# Design review: a nanobody against a putative phage tail assembly chaperone from Victivallis

The nanobody covers a largely helical surface of its target, a putative phage tail assembly chaperone from Victivallis. The helices present leucine and tyrosine side chains alongside polar and charged ones, and an adjoining loop carries two methionines and a lysine.

Target sequence: MDNHKEITLIAGDKELKFNVGISEYNRYLDEMTMTDKVVPAENFLRRTLADKAQKPLLDELCNAGLTLELAGSVIQEFRPQVTITVKK

Starting nanobody sequence: QVQLVESGGGLVQPGRSLRLSCAASGYNFSASLMAWYRQAPGKQRELVASIFLGDITDYADSVKGRFTISRDNGKNTVYLQMNSLKPEDTAVYYCNVNDRNYWGQGTQVTVSS

Predicted complex (target, then binder):
Amino acid sequence: MDNHKEITLIAGDKELKFNVGISEYNRYLDEMTMTDKVVPAENFLRRTLADKAQKPLLDELCNAGLTLELAGSVIQEFRPQVTITVKK
Amino acid sequence: QVQLVESGGGLVQPGRSLRLSCAASGYNFSASLMAWYRQAPGKQRELVASIFLGDITDYADSVKGRFTISRDNGKNTVYLQMNSLKPEDTAVYYCNVNDRNYWGQGTQVTVSS
Repeated sequence: MDNHKEITLIAGDKELKFNVGISEYNRYLDEMTMTDKVVPAENFLRRTLADKAQKPLLDELCNAGLTLELAGSVIQEFRPQVTITVKK
Repeated sequence: QVQLVESGGGLVQPGRSLRLSCAASGYNFSASLMAWYRQAPGKQRELVASIFLGDITDYADSVKGRFTISRDNGKNTVYLQMNSLKPEDTAVYYCNVNDRNYWGQGTQVTVSS
């Protein structure tokens, strides 16, 4: 609970919400291979979808070929945006 | 719709370097999976390198340690740095977004002595 972040995407005039934690993020990264990126992305989106009533909308967008764009947008918002430098 | 323009190819001797660029325009470049493919005459197009979120990279075994994929989200551009080029790297190189079946004209790389 405490390690999950709610991420909202706008698809046209509709919202999709995802609850993402470090375990879901790491699982997605572990499942990706050189030749198989779409199925892990689709699974990630389904596992993290906050409102199951939105499953038909998610399925529609994935069937339209937007799976990787959706997954990438969710992950980009989940990851910390900090600059890491080495102190000399 | 995404537009892809590859550049930076040329004729070089073995052992030399080239840097390919792919200018991409379209929705959500920074969130997209970008990849380089190549196709030699009479062969199928093969995946060379991919980059996701700027730091999650994969490479074909034949180019590991020699090629580096990178991206500049501010310029909507993905790069392929190709070092220690070999004759077997000769091909037309194409960039790709999100594994979609959409291809530009590509850029020719020829490695010959």

Numbering is sequential along each chain and follows no antibody scheme. All structures and outcomes here are computed, so each change in binding is a prediction rather than a measurement.

In the starting complex, CDR1 meets target Lys37, Gly72 and Gln76, while CDR3 lies against Gly65 and Leu68. CDR2 spans the site, from target Met34 across Tyr28 to Arg79. Each variant is made from, and compared with, the best design so far, called the parent sequence.

## D99L

Asp99 in CDR3 only grazes target Leu68. With leucine in its place, the nanobody is a better predicted binder, and D99L enters the parent sequence.

Leu99 rests against target Lys37 and Leu68, although binder Leu53 loses contact with target Gln76. A nonpolar side chain probably suits Leu68 and the hydrocarbon stem of Lys37 better than a carboxylate, which is costly to remove from water.

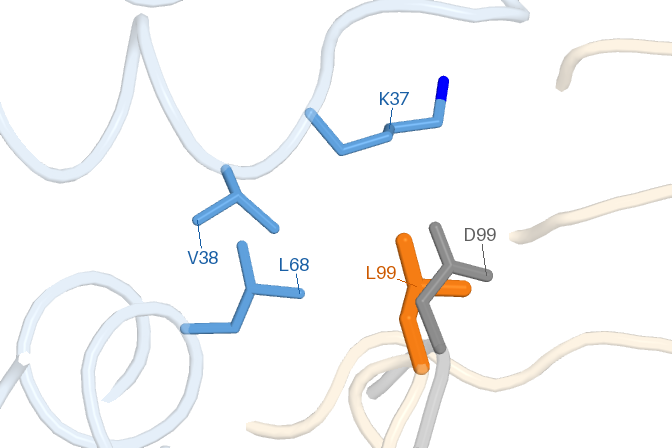
D99L is shown with the old side chain in gray, the new one in orange, and target Lys37, Val38 and Leu68 in blue. Here and below, any dashes link polar atoms that lie close in one sampled model; the description keeps to bonds found in a majority of the models.

## L99G

Glycine removes the side chain that lies against target Lys37 and Leu68. The mutation is expected to reduce affinity, so Leu99 stays. The variant cannot be placed reliably on the target, but lost nonpolar contact and a more flexible CDR3 are plausible causes.

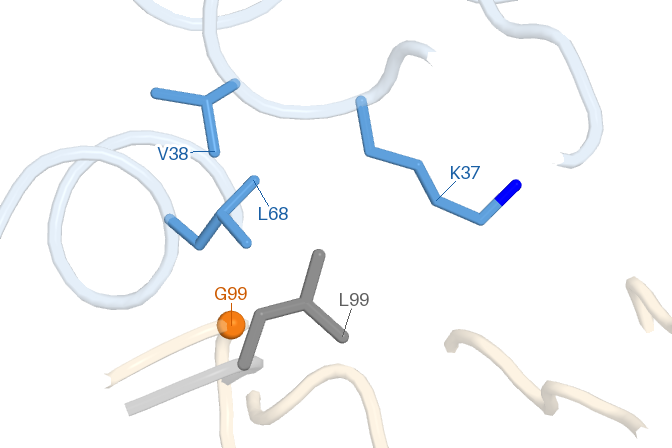
L99G is shown with target Lys37, Val38 and Leu68.

## L33F and D58E

Leu33 in CDR1 touches target Lys37, while Asp58 in CDR2 forms a salt bridge with that lysine and contacts target Met34. Enlarging them to phenylalanine and glutamate gives a variant that underperforms in silico, and neither mutation is kept.

Its binding geometry is uncertain. Glutamate preserves the charge, so crowding around Lys37 is possible, but the two effects cannot be separated.

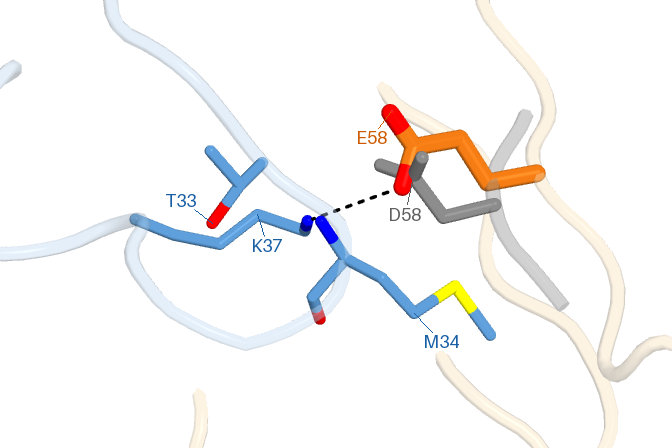
D58E is shown with target Thr33, Met34 and Lys37.

## F52V

Phe52 in CDR2 sits among target Tyr28, Met32 and Gly72. Valine here makes a poorer predicted binder, and the parent sequence keeps phenylalanine.

No dependable complex emerges. A glycine in a helix leaves room for a ring to approach the backbone, and valine is probably too short to fill that space at Gly72.

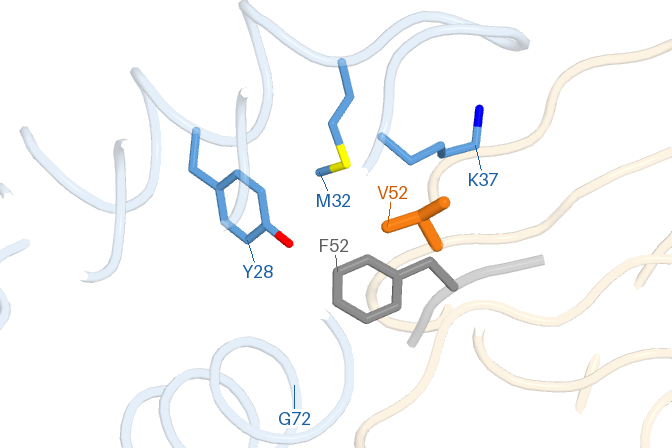
F52V is shown with target Tyr28, Met32, Lys37 and Gly72.

## D58L

Leucine resembles Asp58 in shape but lacks the carboxylate that pairs with target Lys37 beside Met34. This mutation is expected to reduce affinity sharply and is dropped. The new contacts are unresolved, though loss of the salt bridge is the likely cost.

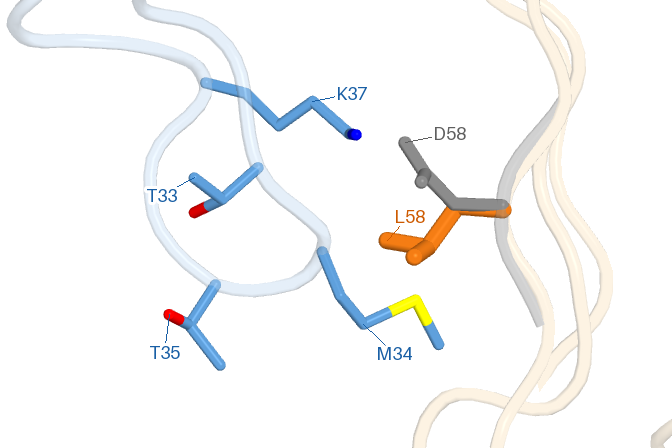
D58L is overlaid on the parent's pose, with target Thr33, Met34, Thr35 and Lys37.

## Y27N and D58T

Tyr27 in CDR1, which leans on target Glu69, becomes asparagine, and Asp58, the partner of target Met34 and Lys37, becomes threonine. The result is a much poorer predicted binder, and the parent sequence stands.

There is no trustworthy pose to inspect. Threonine cannot form the salt bridge, which fits the D58L result, but removing the tyrosine ring may also contribute.

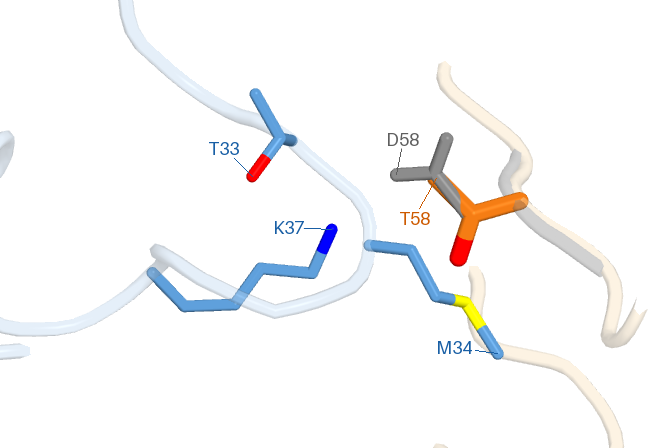
D58T is overlaid on the parent's pose, with target Thr33, Met34 and Lys37.

## I56K and R100K

Ile56 in CDR2 contacts target Leu29 and Met32, and Arg100 in CDR3 hydrogen-bonds to the backbone of target Gly65. With lysine at both positions, the variant outperforms the parent sequence in silico, and both mutations carry forward.

Lys100 keeps the backbone bond and adds a salt bridge to target Glu69, while Lys56 retains only Met32. Elsewhere, binder Ser50 gains a hydrogen bond to target Lys37, and binder Asp55 loses its salt bridge to target Arg79. The new polar contacts may outweigh the losses, but neither mutation can be credited alone.

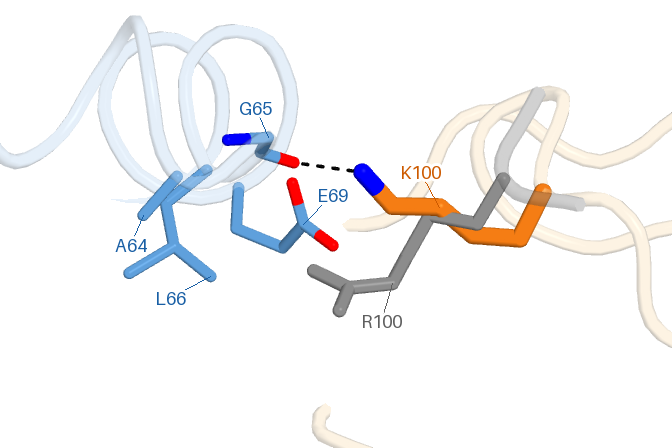
R100K is shown with target Ala64, Gly65, Leu66 and Glu69.

## Y59F

Tyr59 in CDR2 makes only glancing contact with target Met34. Removing its hydroxyl leaves predicted binding about the same, and tyrosine is retained. Phe59 is equally peripheral, which suggests that the hydroxyl does little at the interface.

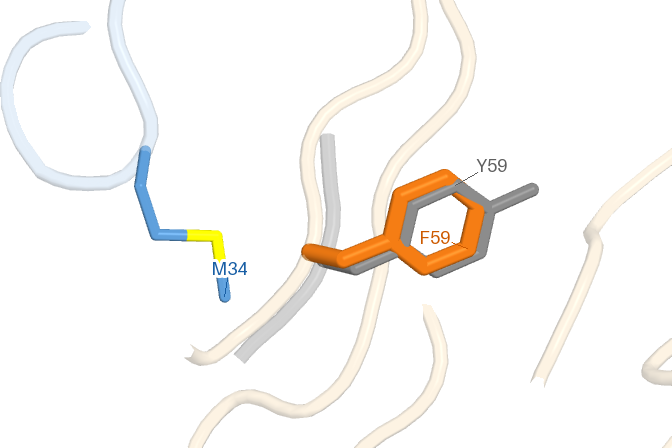
Y59F is shown with target Met34.

## S30I and N98S

Ser30 in CDR1 hydrogen-bonds to target Gln76, and Asn98 in CDR3 lies against target Leu68 and Glu69. Changing them to isoleucine and serine is expected to reduce affinity greatly, so both are set aside.

The variant's placement is unclear. Serine may leave a gap over Leu68, or branched isoleucine may fit badly beside Gln76, and the pair does not reveal which matters.

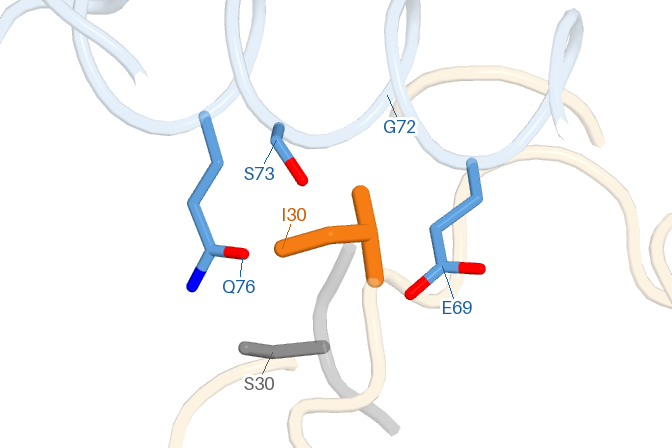
S30I is shown with target Glu69, Gly72, Ser73 and Gln76.

## D58H

Histidine puts a mostly neutral ring where Asp58 meets target Met34 and Lys37. The variant underperforms by a wide margin in silico, and Asp58 remains.

Although no reliable structure is available, every mutation that removes this negative charge has come with a large predicted loss. That points to the pairing with Lys37.

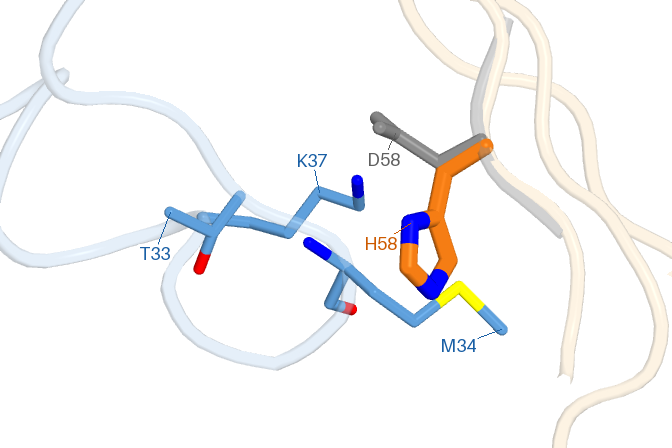
D58H is overlaid on the parent's pose, with target Thr33, Met34 and Lys37.

## G54V

Gly54 in CDR2 just brushes target Gln81. Valine at this position is expected to enhance affinity and joins the parent sequence.

Val54 has no consistent contact with the target, so direct packing does not explain the gain. Binder Lys56, however, acquires a hydrogen bond to the backbone of target Leu29. Replacing a flexible glycine may bias CDR2 toward a shape that positions its neighbors better.

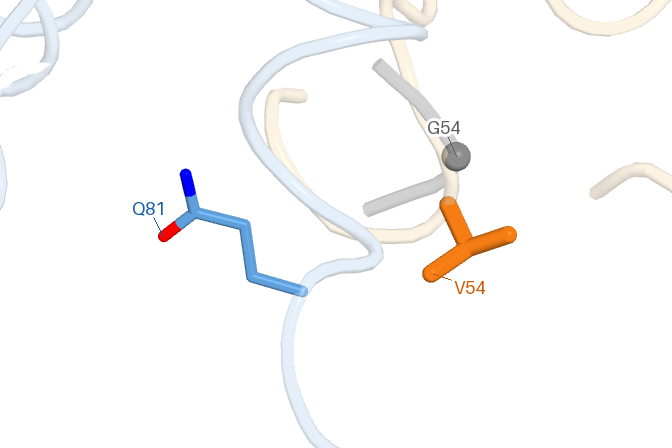
G54V is shown with target Gln81.

## L53V

Leu53 in CDR2 now rests on target Tyr25 and Leu29. Shortening it to valine yields a comparable predicted binder, and leucine stays.

Val53 instead meets target Gly72, Ile75 and Gln76, and binder Val54 picks up Leu29. Hydrogen bonds are lost from binder Asn28 to target Gln76 and from binder Lys56 to the Leu29 backbone. The gains and losses appear to cancel.

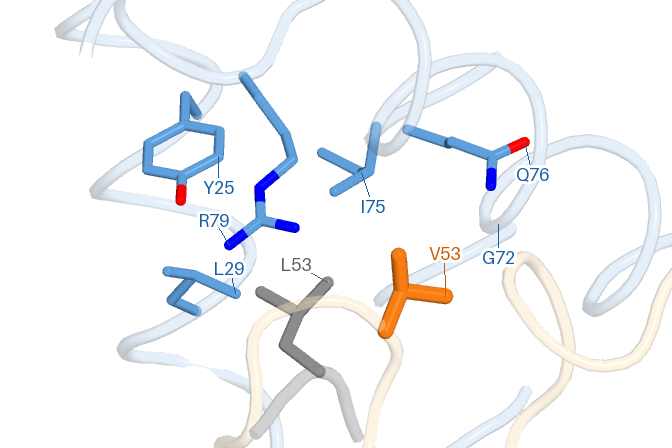
L53V is shown with target Tyr25, Leu29, Gly72, Ile75, Gln76 and Arg79.

## S30P

Proline replaces Ser30, the CDR1 residue whose hydrogen bond reaches target Gln76. The variant performs about as well as the parent sequence in silico and is not adopted. Pro30 scarcely reaches Gln76, so either the hydrogen bond is worth little or a stiffer loop compensates.

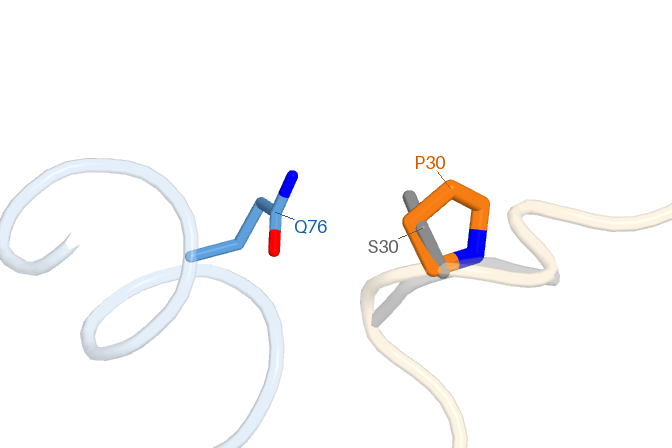
S30P is shown with target Gln76.

## N28R

Asn28 in CDR1 also hydrogen-bonds to target Gln76. Arginine is expected to leave affinity essentially unchanged, and the parent sequence keeps asparagine.

Arg28 bonds to target Ser73 and Gln76 and forms a salt bridge with Glu77. These added contacts bring no evident benefit, perhaps because ordering a long side chain and displacing water offset them.

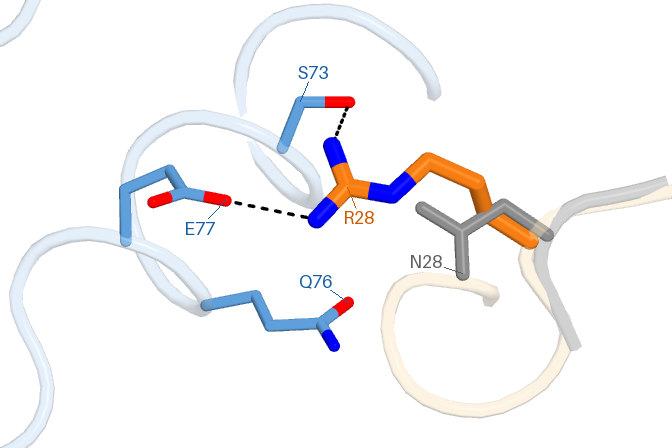
N28R is shown with target Ser73, Gln76 and Glu77.

## L99N

Leu99 in CDR3, seated against target Lys37 and Leu68, becomes the similarly sized but polar asparagine. This is a far poorer predicted binder, so leucine is kept.

Asn99 only skims target Val38 and Leu68. With aspartate, glycine and asparagine all trailing leucine, this position appears to need nonpolar bulk.

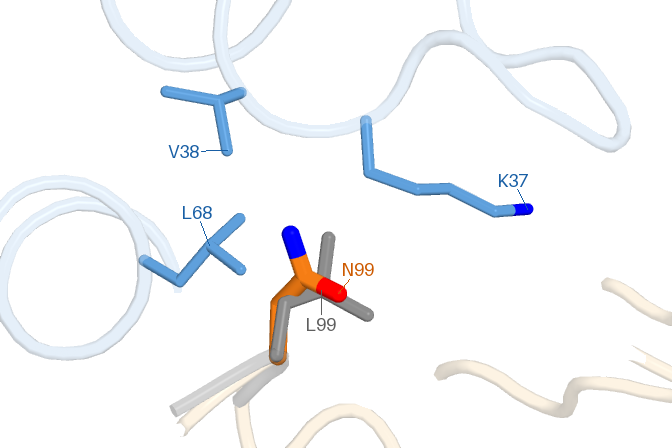
L99N is shown with target Lys37, Val38 and Leu68.

## F52Y

Phe52 in CDR2 now contacts target Tyr28, Leu29, Met32, Gly72 and Ile75. With a hydroxyl added to its ring, the variant underperforms in silico and is not carried forward.

Tyr52 hydrogen-bonds to Tyr28 and the Gly72 backbone and still lies against Tyr28, Leu29 and Met32, but its packing against Gly72 and Ile75 is gone. The new bonds probably do not repay the cost of fitting a polar group into this largely nonpolar hollow.

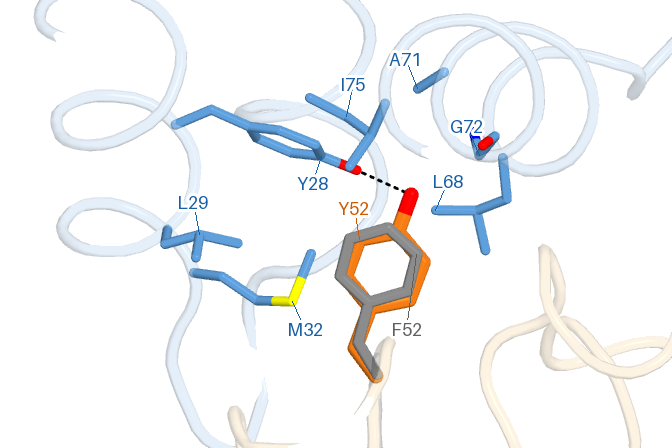
F52Y is shown with target Tyr28, Leu29, Met32, Leu68, Ala71, Gly72 and Ile75.

## S30K

Ser30, still hydrogen-bonded to target Gln76, becomes a long, positively charged lysine. The variant is a better predicted binder and becomes the parent sequence.

Lys30 lies against Gln76 without the hydrogen bond. Its flexible stem may cover the helix surface better than serine does, though this contact alone is a thin explanation.

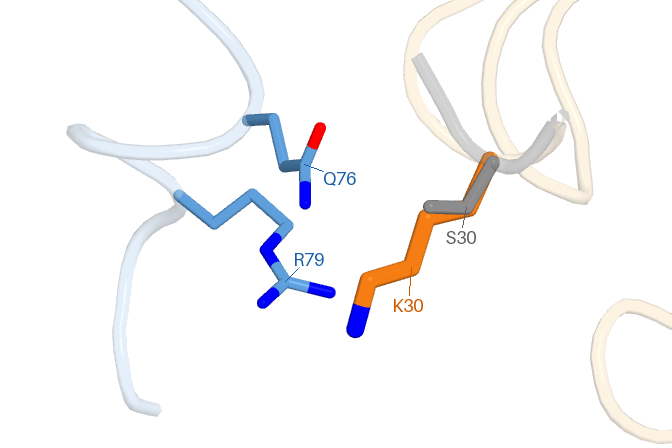
S30K is shown with target Gln76 and Arg79.

## K30Y

Tyrosine puts an aromatic ring where Lys30 meets target Gln76. The mutation is expected to reduce affinity substantially, and Lys30 stays.

Tyr30 touches target Gln76 and Arg79, but binder Phe52 loses contact with target Gly72. A rigid ring here may disturb the seating of CDR2 at the center of the site.

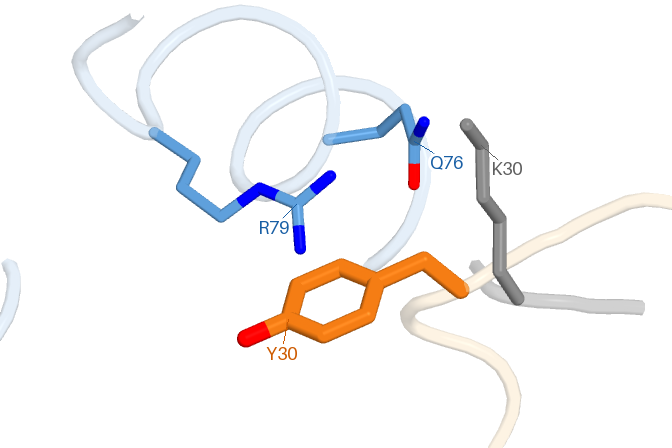
K30Y is shown with target Gln76 and Arg79.

## The design with S30K, G54V, I56K, D99L and R100K

The best design overall carries these five mutations. It is a far better predicted binder than the starting nanobody, and its modelled interface is of moderate confidence.

Final sequence: QVQLVESGGGLVQPGRSLRLSCAASGYNFKASLMAWYRQAPGKQRELVASIFLVDKTDYADSVKGRFTISRDNGKNTVYLQMNSLKPEDTAVYYCNVNLKNYWGQGTQVTVSS

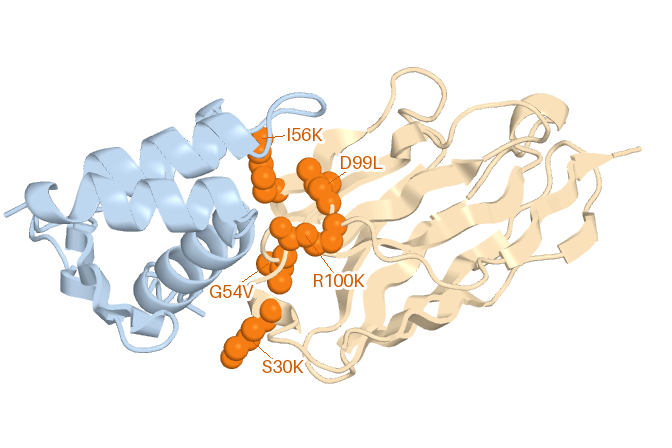
The whole final complex is shown with the target in pale blue, the binder in pale orange, and the side chains that differ from the start as orange spheres.

## What this target wants from a binder

The predictions favor two nonpolar anchors and a charge pair. Binder Phe52 fills the hollow formed by target Tyr28, Leu29, Met32, Gly72 and Ile75, and binder Leu99 covers target Lys37 and Leu68. Binder Asp58 supplies the salt bridge to Lys37, which binder Leu33 and Ser50 also contact.

Around this core, the predictions favor lysine at binder position 30 and valine at 54, the latter probably for loop shape. Lys56 and Lys100 are supported as a pair, with both bonding to the target backbone and Lys100 also reaching target Glu69. Binder positions 28, 53 and 59 tolerate the mutations tried without a predicted gain.

The predictions argue against removing the charge at binder position 58, shrinking or hydroxylating the ring at 52, placing glycine or a small polar residue at 99, and putting tyrosine at 30. Ile30 and Ser98 are disfavored in combination. Extra hydrogen bonds are not enough on their own, and on this surface they appear to be a poor trade for close nonpolar packing.